The target was an HTH OST-type domain-containing protein from Burkholderiales, possibly a single domain of it: MGAAGCVSALREAIFALAVDGWASVDAAADWISAQYPDQTPEKYGCRTWRQVIHESRRFDLRYRDEDCRKQAWYQERTKVQKVGR

The starting binder was a nanobody of 124 residues: QVQLQESGGGLEQAGDSLRLSCAASGLTSNTYVSGWFRQAPGKEREFVAYIFGKSGSRYYTNSVKGRFTISRDNAKNTVYLQMNSLKPEDTAVYYCARSTNFGIIRDEGTYDYWGQGTQVTVSS

Backbone model:
Amino acid sequence: MGAAGCVSALREAIFALAVDGWASVDAAADWISAQYPDQTPEKYGCRTWRQVIHESRRFDLRYRDEDCRKQAWYQERTKVQKVGR
Amino acid sequence: QVQLQESGGGLEQAGDSLRLSCAASGLTSNTYVSGWFRQAPGKEREFVAYIFGKSGSRYYTNSVKGRFTISRDNAKNTVYLQMNSLKPEDTAVYYCARSTNFGIIRDEGTYDYWGQGTQVTVSS
């Protein structure tokens, strides 16, 4: 699936933006809105891309200090095996 | 016509700091990404850092993380690279680049406009 779905758009944004496998959520939102303007958080029932990332369960979220505020970063999650609950 | 001009290069000692500037002329406000690349003698040009979008999100290649900072001043249409804790392996010609298009931002082929380069030399 190309960039038709919100999860696919987020994965493509990682590919385009990431240097170490992590991409800024704000940068991804900018990238997707310009590249695929019909892909919006609302299509996934969410208000923000951060919420889409969290609700999809496909990505890890991490916060990093940039300047004087924390910014959200995401990477594609490796599927977690059900071992030792 | 768009022109980018780097400045600030020079000869430094290991551990020193240096700030590069990249002023743009002729370019309007539709730049999506500004980046720095570098090329050491006999090597391919490699990605160093970029700053992207309205958010100003910054990315760095691993070898400069924590030492280099990219920034911009939109009013002056200028992008900076602050280089701290310089190492001899940072010796290279540094190029600034800009793109009005989308693509793989760490790939040099994505960038439409390039400066002439400024030499940074770091001795041990």

The target site included the helical residues F15, A16, L17, D26, A27, D30, W31, A34 and Q35, the strand residue W73, and the loop residues A18, V19, D20, W22, S24 and D67. It thus offered both nonpolar side chains and acidic groups. All structures here were computed, and every verdict on binding came from a prediction about the interface, not an experiment.

Residues are numbered sequentially along each chain, not by an antibody scheme. Each variant was built on, and compared with, the best design so far, called the parent. The first parent was the starting nanobody, which the model could not place reliably on the target.

## Variant 1: S55K

Swapping serine for lysine at position 55, in CDR2, made the nanobody far more likely to bind, by the model. A defined complex appeared, in which K55 lay against target D26 and formed a salt bridge with it, while its backbone hydrogen-bonded to target R69. Lysine carries a positive charge on a long, flexible chain, and so could reach a carboxylate that serine could not neutralize. That pairing may have helped settle the orientation, although the whole interface emerged at once and the gain cannot be assigned to one bond. This variant became the parent.

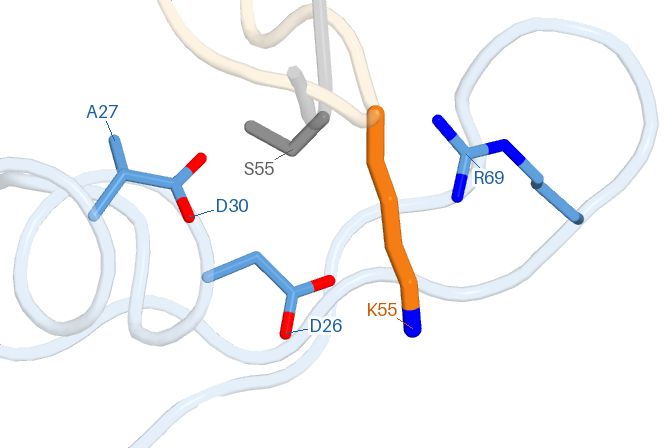
The S55K swap near target D26, A27, D30 and R69, with the old side chain in gray, the new one in orange and target residues in blue. The close-ups each come from a single predicted structure, whose polar contacts are dashed; some don't hold up in repeat predictions, and the text doesn't count them.

## Variant 2: Y50W/G103N/R106Y

Combining Y50W in CDR2 with G103N and R106Y in CDR3 was predicted to be severely damaging. The model no longer found a dependable arrangement of the two proteins. In the parent, Y50 had rested on target L17 and hydrogen-bonded to its backbone, G103 had grazed target A16 and W31, and R106 had hydrogen-bonded to the backbone of target F15 and A18. The swaps added bulk at two positions and removed a charge at the third, but with no complex to inspect, none could be singled out. The parent was kept.

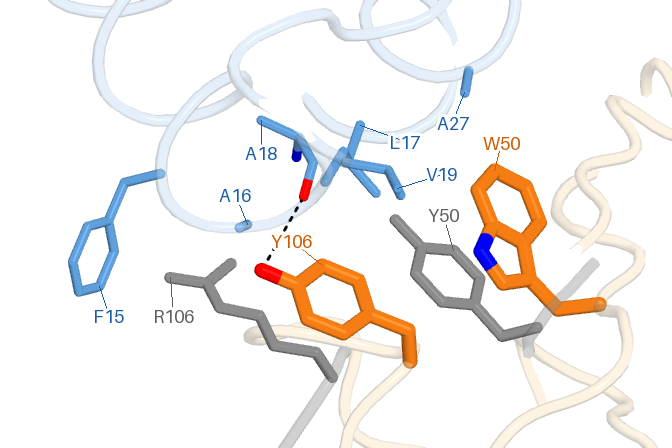
The R106Y and Y50W swaps beside target F15 to V19 and A27.

## Variant 3: Y50W/G103N

By the model, Y50W/G103N was also far less likely to bind than the parent. Again no reliable complex formed, so the loss of R106 had not been necessary for the previous collapse. Tryptophan lacks the hydroxyl that Y50 could offer the backbone of target L17, and asparagine restricts a loop more than glycine does. Either change, or the two together, may have unsettled this particular parent. Neither was carried forward from this variant.

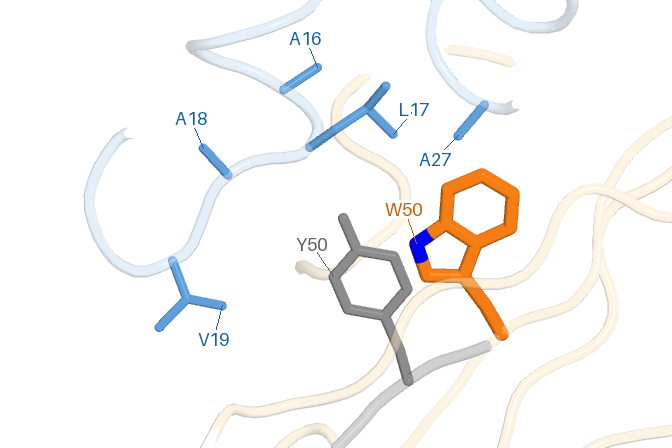
The Y50W swap beside target A16 to V19 and A27.

## Variant 4: K54N/R58F

The CDR2 pair K54N/R58F was predicted to do heavy damage. N54 kept the backbone hydrogen bond to target D30 but lost the lysine's packing against it. F58 spread across target E66, D67, R69 and Q71, giving up the salt bridge from R58 to D67. Nearby, binder F52 reached target D30, and binder S57 traded its hydrogen bond with target S24 for contact with A27. The new contacts evidently did not compensate, perhaps because two positive charges had been removed next to acidic residues. The parent stayed.

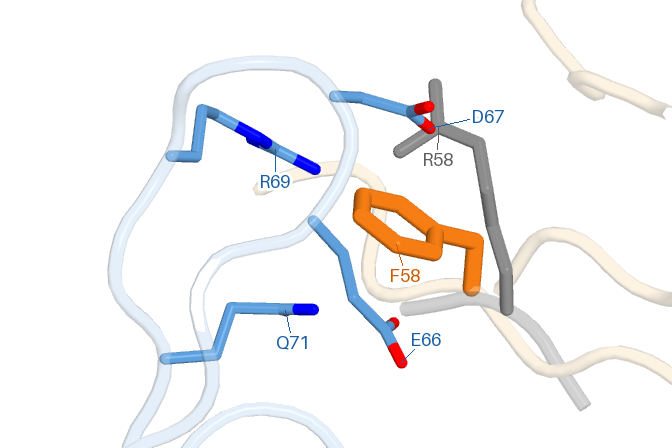
The R58F swap among target E66, D67, R69 and Q71.

## Variant 5: G103N/I105L/R106Y

Three CDR3 swaps, G103N/I105L/R106Y, were together predicted to be advantageous. Y106 kept a hydrogen bond to the backbone of target F15 and lost the one to A18, but now lay along target L17, A18 and V19. An aromatic ring plausibly covered this nonpolar stretch better than arginine had. L105, like the isoleucine before it, touched target L17 and made a backbone-to-backbone hydrogen bond with A16. N103 only brushed target A16.

The rest of the interface shifted too. Binder F52 and the K55 backbone engaged target D30, and binder S57 bonded to the backbone of target A27. Binder F47 left target V19, K54 stopped packing against D30, and K55 lost its bond to R69. No single swap could take the credit, and all three passed into the new parent.

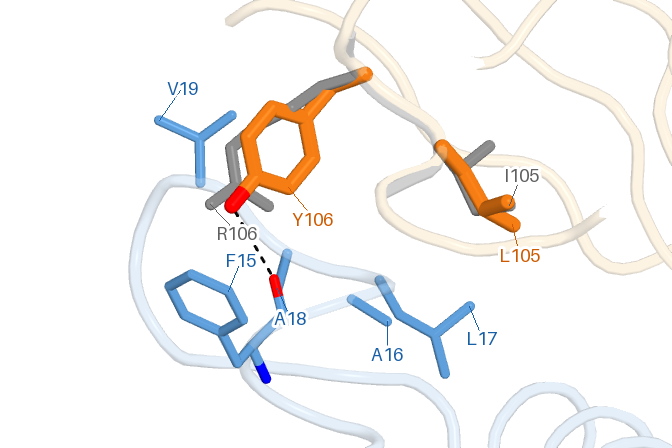
The R106Y and I105L swaps along target F15 to V19.

## Variant 6: Y50W/F102L

With Y50W in CDR2 and F102L in CDR3, the nanobody was more likely to bind, by the model. W50 gave up the hydrogen bond to the backbone of target L17, but its broader ring spanned both L17 and A27. The smaller L102 retained the backbone hydrogen bond to target W31 and the packing against W31 and Q35, losing touch with A34.

Y50W and G103N, both present in two variants that lost the complex, now coexisted. Their effect therefore seemed to depend on their surroundings, possibly on the leucines at binder positions 102 and 105. Both new swaps were carried forward.

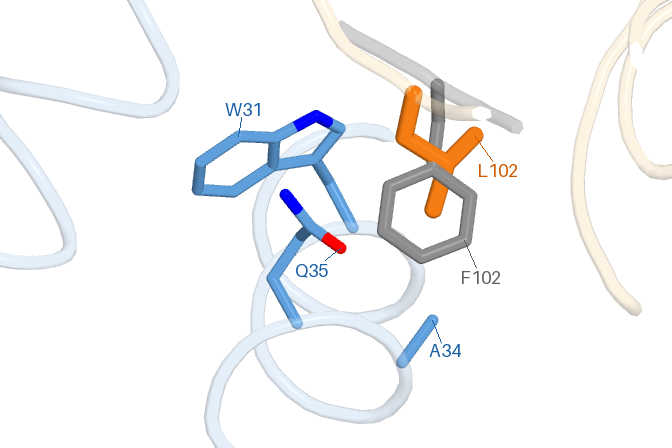
The F102L swap beside target W31, A34 and Q35.

## Variant 7: F52W/N103D/Y106L

The model judged F52W/N103D/Y106L far less likely to bind. It could not dock this variant with any certainty. Binder F52 had sat against target D30 and W31, where a larger ring may not have fitted. D103 brought a negative charge toward an already acidic site, and L106 removed the ring and hydroxyl that had faced target F15 to V19. Any of these could have contributed, and the parent was retained.

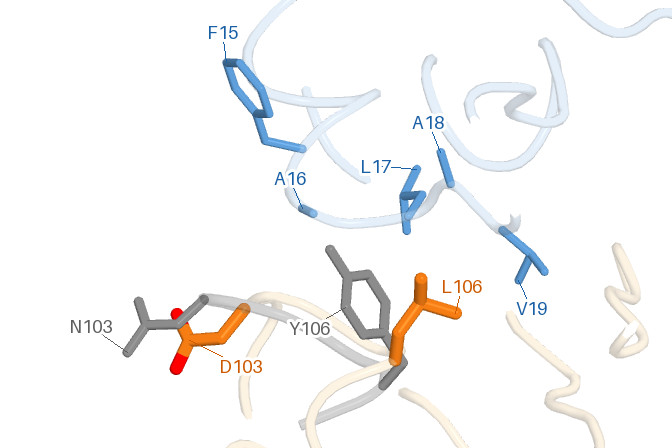
The Y106L and N103D swaps near target F15 to V19.

## Variant 8: Y59W/I104L

A large penalty was predicted for Y59W in CDR2 combined with I104L in CDR3. Binder Y59 had rested against target A18 and W73 while hydrogen-bonding to D20 and the backbone of V19. W59 touched A18, D20 and W73 but made neither bond. L104 met target F15 just as isoleucine had. The lost polar contacts were the likelier cause, though the swaps were not separated. Both were discarded.

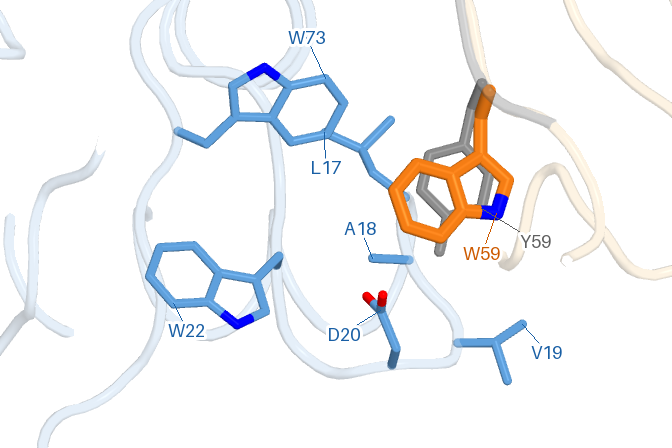
The Y59W swap among target L17 to D20, W22 and W73.

## Variant 9: K55R/R58F/I104V

K55R/R58F/I104V was predicted to be damaging. R55 formed salt bridges with both target D26 and D30, though its backbone bond to D30 disappeared. V104 still touched target F15, and binder Y59 gained contact with target V19. As in variant 4, F58 exchanged the salt bridge to target D67 for packing across E66, D67, R69 and Q71. Two setbacks sharing R58F suggested that this charged patch preferred arginine to a nonpolar ring, although that swap was never tested alone. The parent was unchanged.

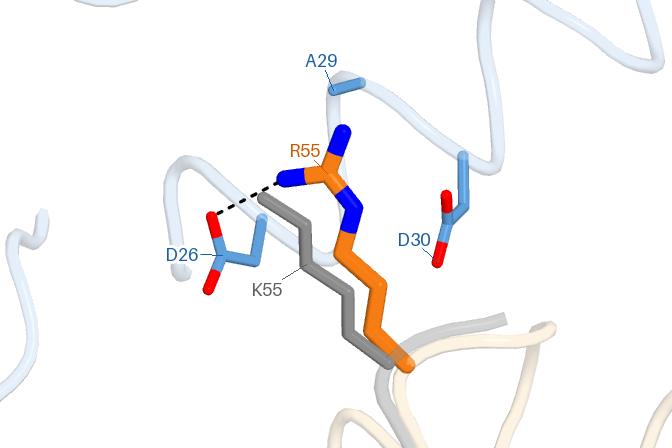
The K55R swap beside target D26, A29 and D30.

## Variant 10: N103V

On its own, N103V was predicted to be tolerated, with no clear gain or loss. Valine, like asparagine, made only glancing contact with target A16. Exchanging a polar side chain for a nonpolar one probably mattered little because the position lay at the margin of the interface. The parent kept N103.

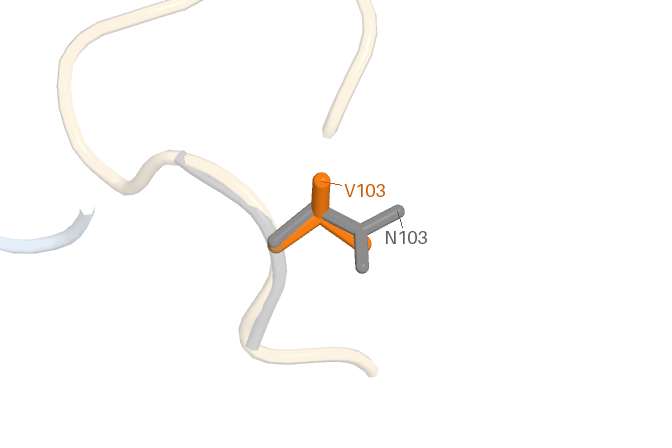
The N103V swap, with no target residue near enough to be drawn.

## Variant 11: K55A/Y106W

The pair K55A/Y106W left the nanobody about as likely to bind, by the model. A55 lost the salt bridge to target D26 but still touched that residue and kept the backbone bond to D30. W106 hydrogen-bonded to the backbone of target F15 and A18 and covered A18 and V19, though no longer L17. Binder Y59 also gained contact with target V19. Either the salt bridge was dispensable in this more developed interface, or tryptophan offset its loss. Neither swap was adopted.

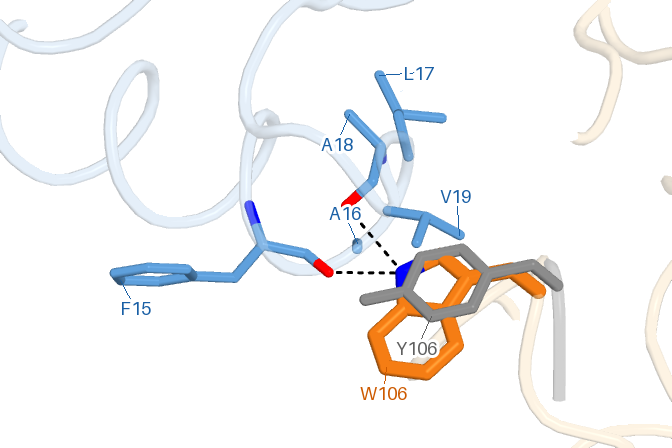
The Y106W swap along target F15 to V19.

## Variant 12: Y106M

The single swap Y106M was predicted to be highly damaging. Methionine touched only target V19, losing the contacts with L17 and A18 and the hydrogen bond to the F15 backbone. Farther away, binder R58 stopped packing against target D67. Arginine, tyrosine and tryptophan at 106 had all bonded to the target backbone, and each has a side-chain donor that methionine and leucine lack. Hydrophobicity alone therefore seemed insufficient here, and Y106 was kept.

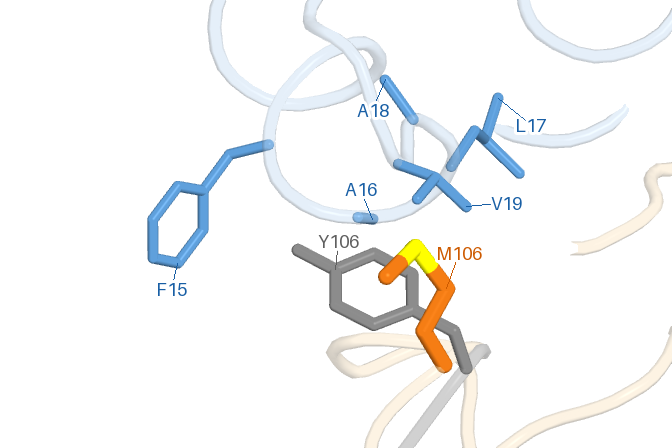
The Y106M swap along target F15 to V19.

## Variant 13: S57P/L105W

With S57P in CDR2 and L105W in CDR3, binding became far less likely, by the model. No trustworthy complex remained. Binder S57 had nestled against target A27 and hydrogen-bonded to its backbone, which proline, having neither a hydroxyl nor a backbone NH, could not do. Tryptophan at 105 may have crowded target L17 and disturbed the backbone pairing with A16. The two effects could not be told apart, and the parent stood.

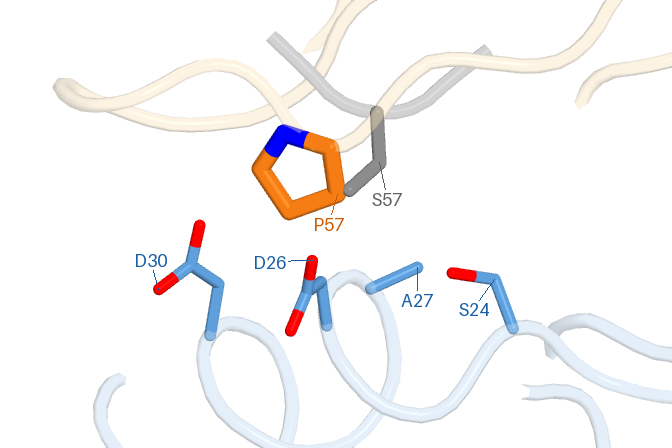
The S57P swap near target S24, D26, A27 and D30.

## Variant 14: Y59H

Y59H alone lowered the predicted likelihood of binding. Histidine kept contact with target W73 but lost A18 and the hydrogen bonds to D20 and the V19 backbone. Both a larger and a smaller ring had now failed to reproduce those bonds, suggesting that tyrosine placed its hydroxyl at just the right distance. Y59 remained.

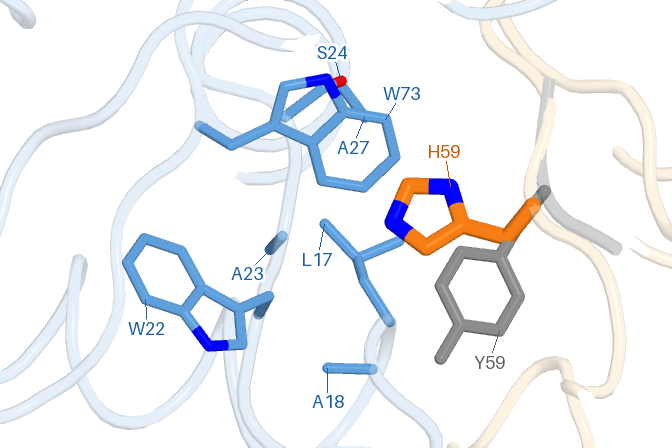
The Y59H swap near target L17, A18, W22 to S24, A27 and W73.

## Variant 15: L102I

The model treated L102I as essentially neutral. Isoleucine preserved the packing against target W31 and the backbone hydrogen bond to it, while losing contact with Q35. This implied that W31 was the more important partner. The parent kept its leucine.

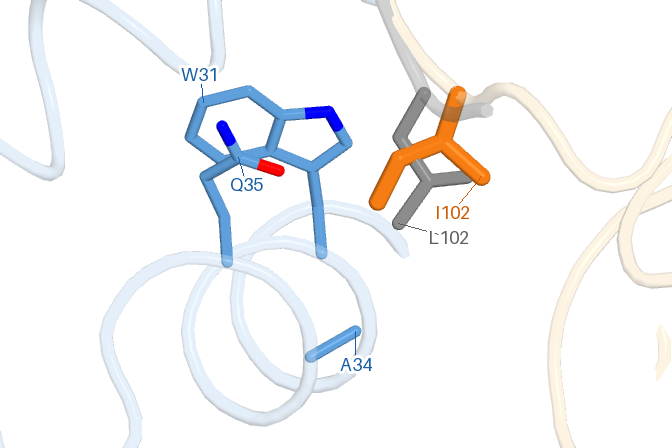
The L102I swap beside target W31, A34 and Q35.

## Variant 16: N103I

N103I was predicted to be tolerated, without advantage. Isoleucine merely skimmed target A16, as asparagine and valine had, which supported the view that this side chain contributed little. The swap was not carried forward.

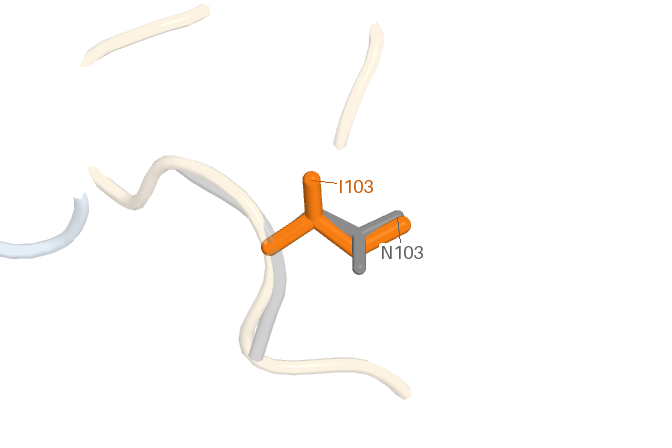
The N103I swap, with no target residue within drawing range.

## The final design

Variant 6 was the best design overall, carrying Y50W/S55K/F102L/G103N/I105L/R106Y. By the model, it had a well-defined interface and was far more likely to bind than the starting nanobody.

Its sequence was: QVQLQESGGGLEQAGDSLRLSCAASGLTSNTYVSGWFRQAPGKEREFVAWIFGKKGSRYYTNSVKGRFTISRDNAKNTVYLQMNSLKPEDTAVYYCARSTNLNILYDEGTYDYWGQGTQVTVSS

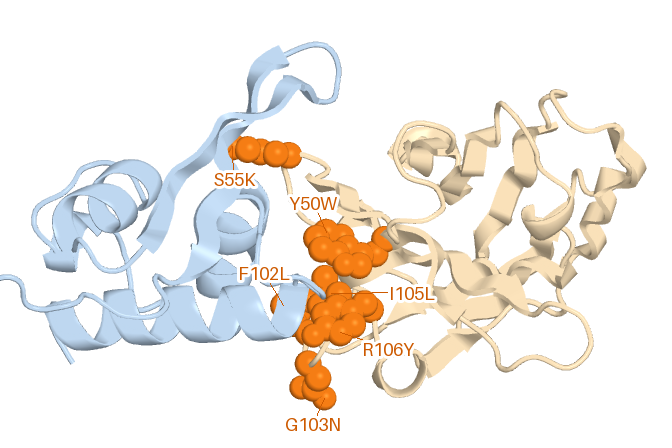
The whole final complex, with the target in pale blue, the binder in pale orange and side chains that differ from the start as orange spheres.

## What the predictions favored

The predictions favored a binder that covered the target's F15 to D20 stretch while hydrogen-bonding to its backbone. Tyrosine at binder position 59 did both, also reaching target W73. Position 106 did best with an aromatic side chain able to donate a hydrogen bond, meaning tyrosine or possibly tryptophan. Around these, binder I104 met target F15, W50 and L105 covered target L17, and F52 with leucine or isoleucine at 102 engaged target W31.

Opposite the target's D30, D26 and D67, the favored design presented K54, K55 and R58, with the small, polar S57 against target A27. The charge at 55 helped establish the complex but could later be removed alongside Y106W. Binder position 103 accepted asparagine, valine or isoleucine.

The clearest changes to avoid were methionine at 106 and histidine at 59, each predicted to be damaging alone. Tryptophan at 52, 59 or 105, phenylalanine at 58, asparagine at 54, proline at 57, aspartate at 103 and leucine at 104 or 106 were suspect, but appeared only in combinations, as did arginine at 55 and valine at 104. In general, the predictions disfavored trading a well-placed hydrogen bond or salt bridge for bulk alone, although Y50W showed that such a trade could be accommodated with the right neighbors.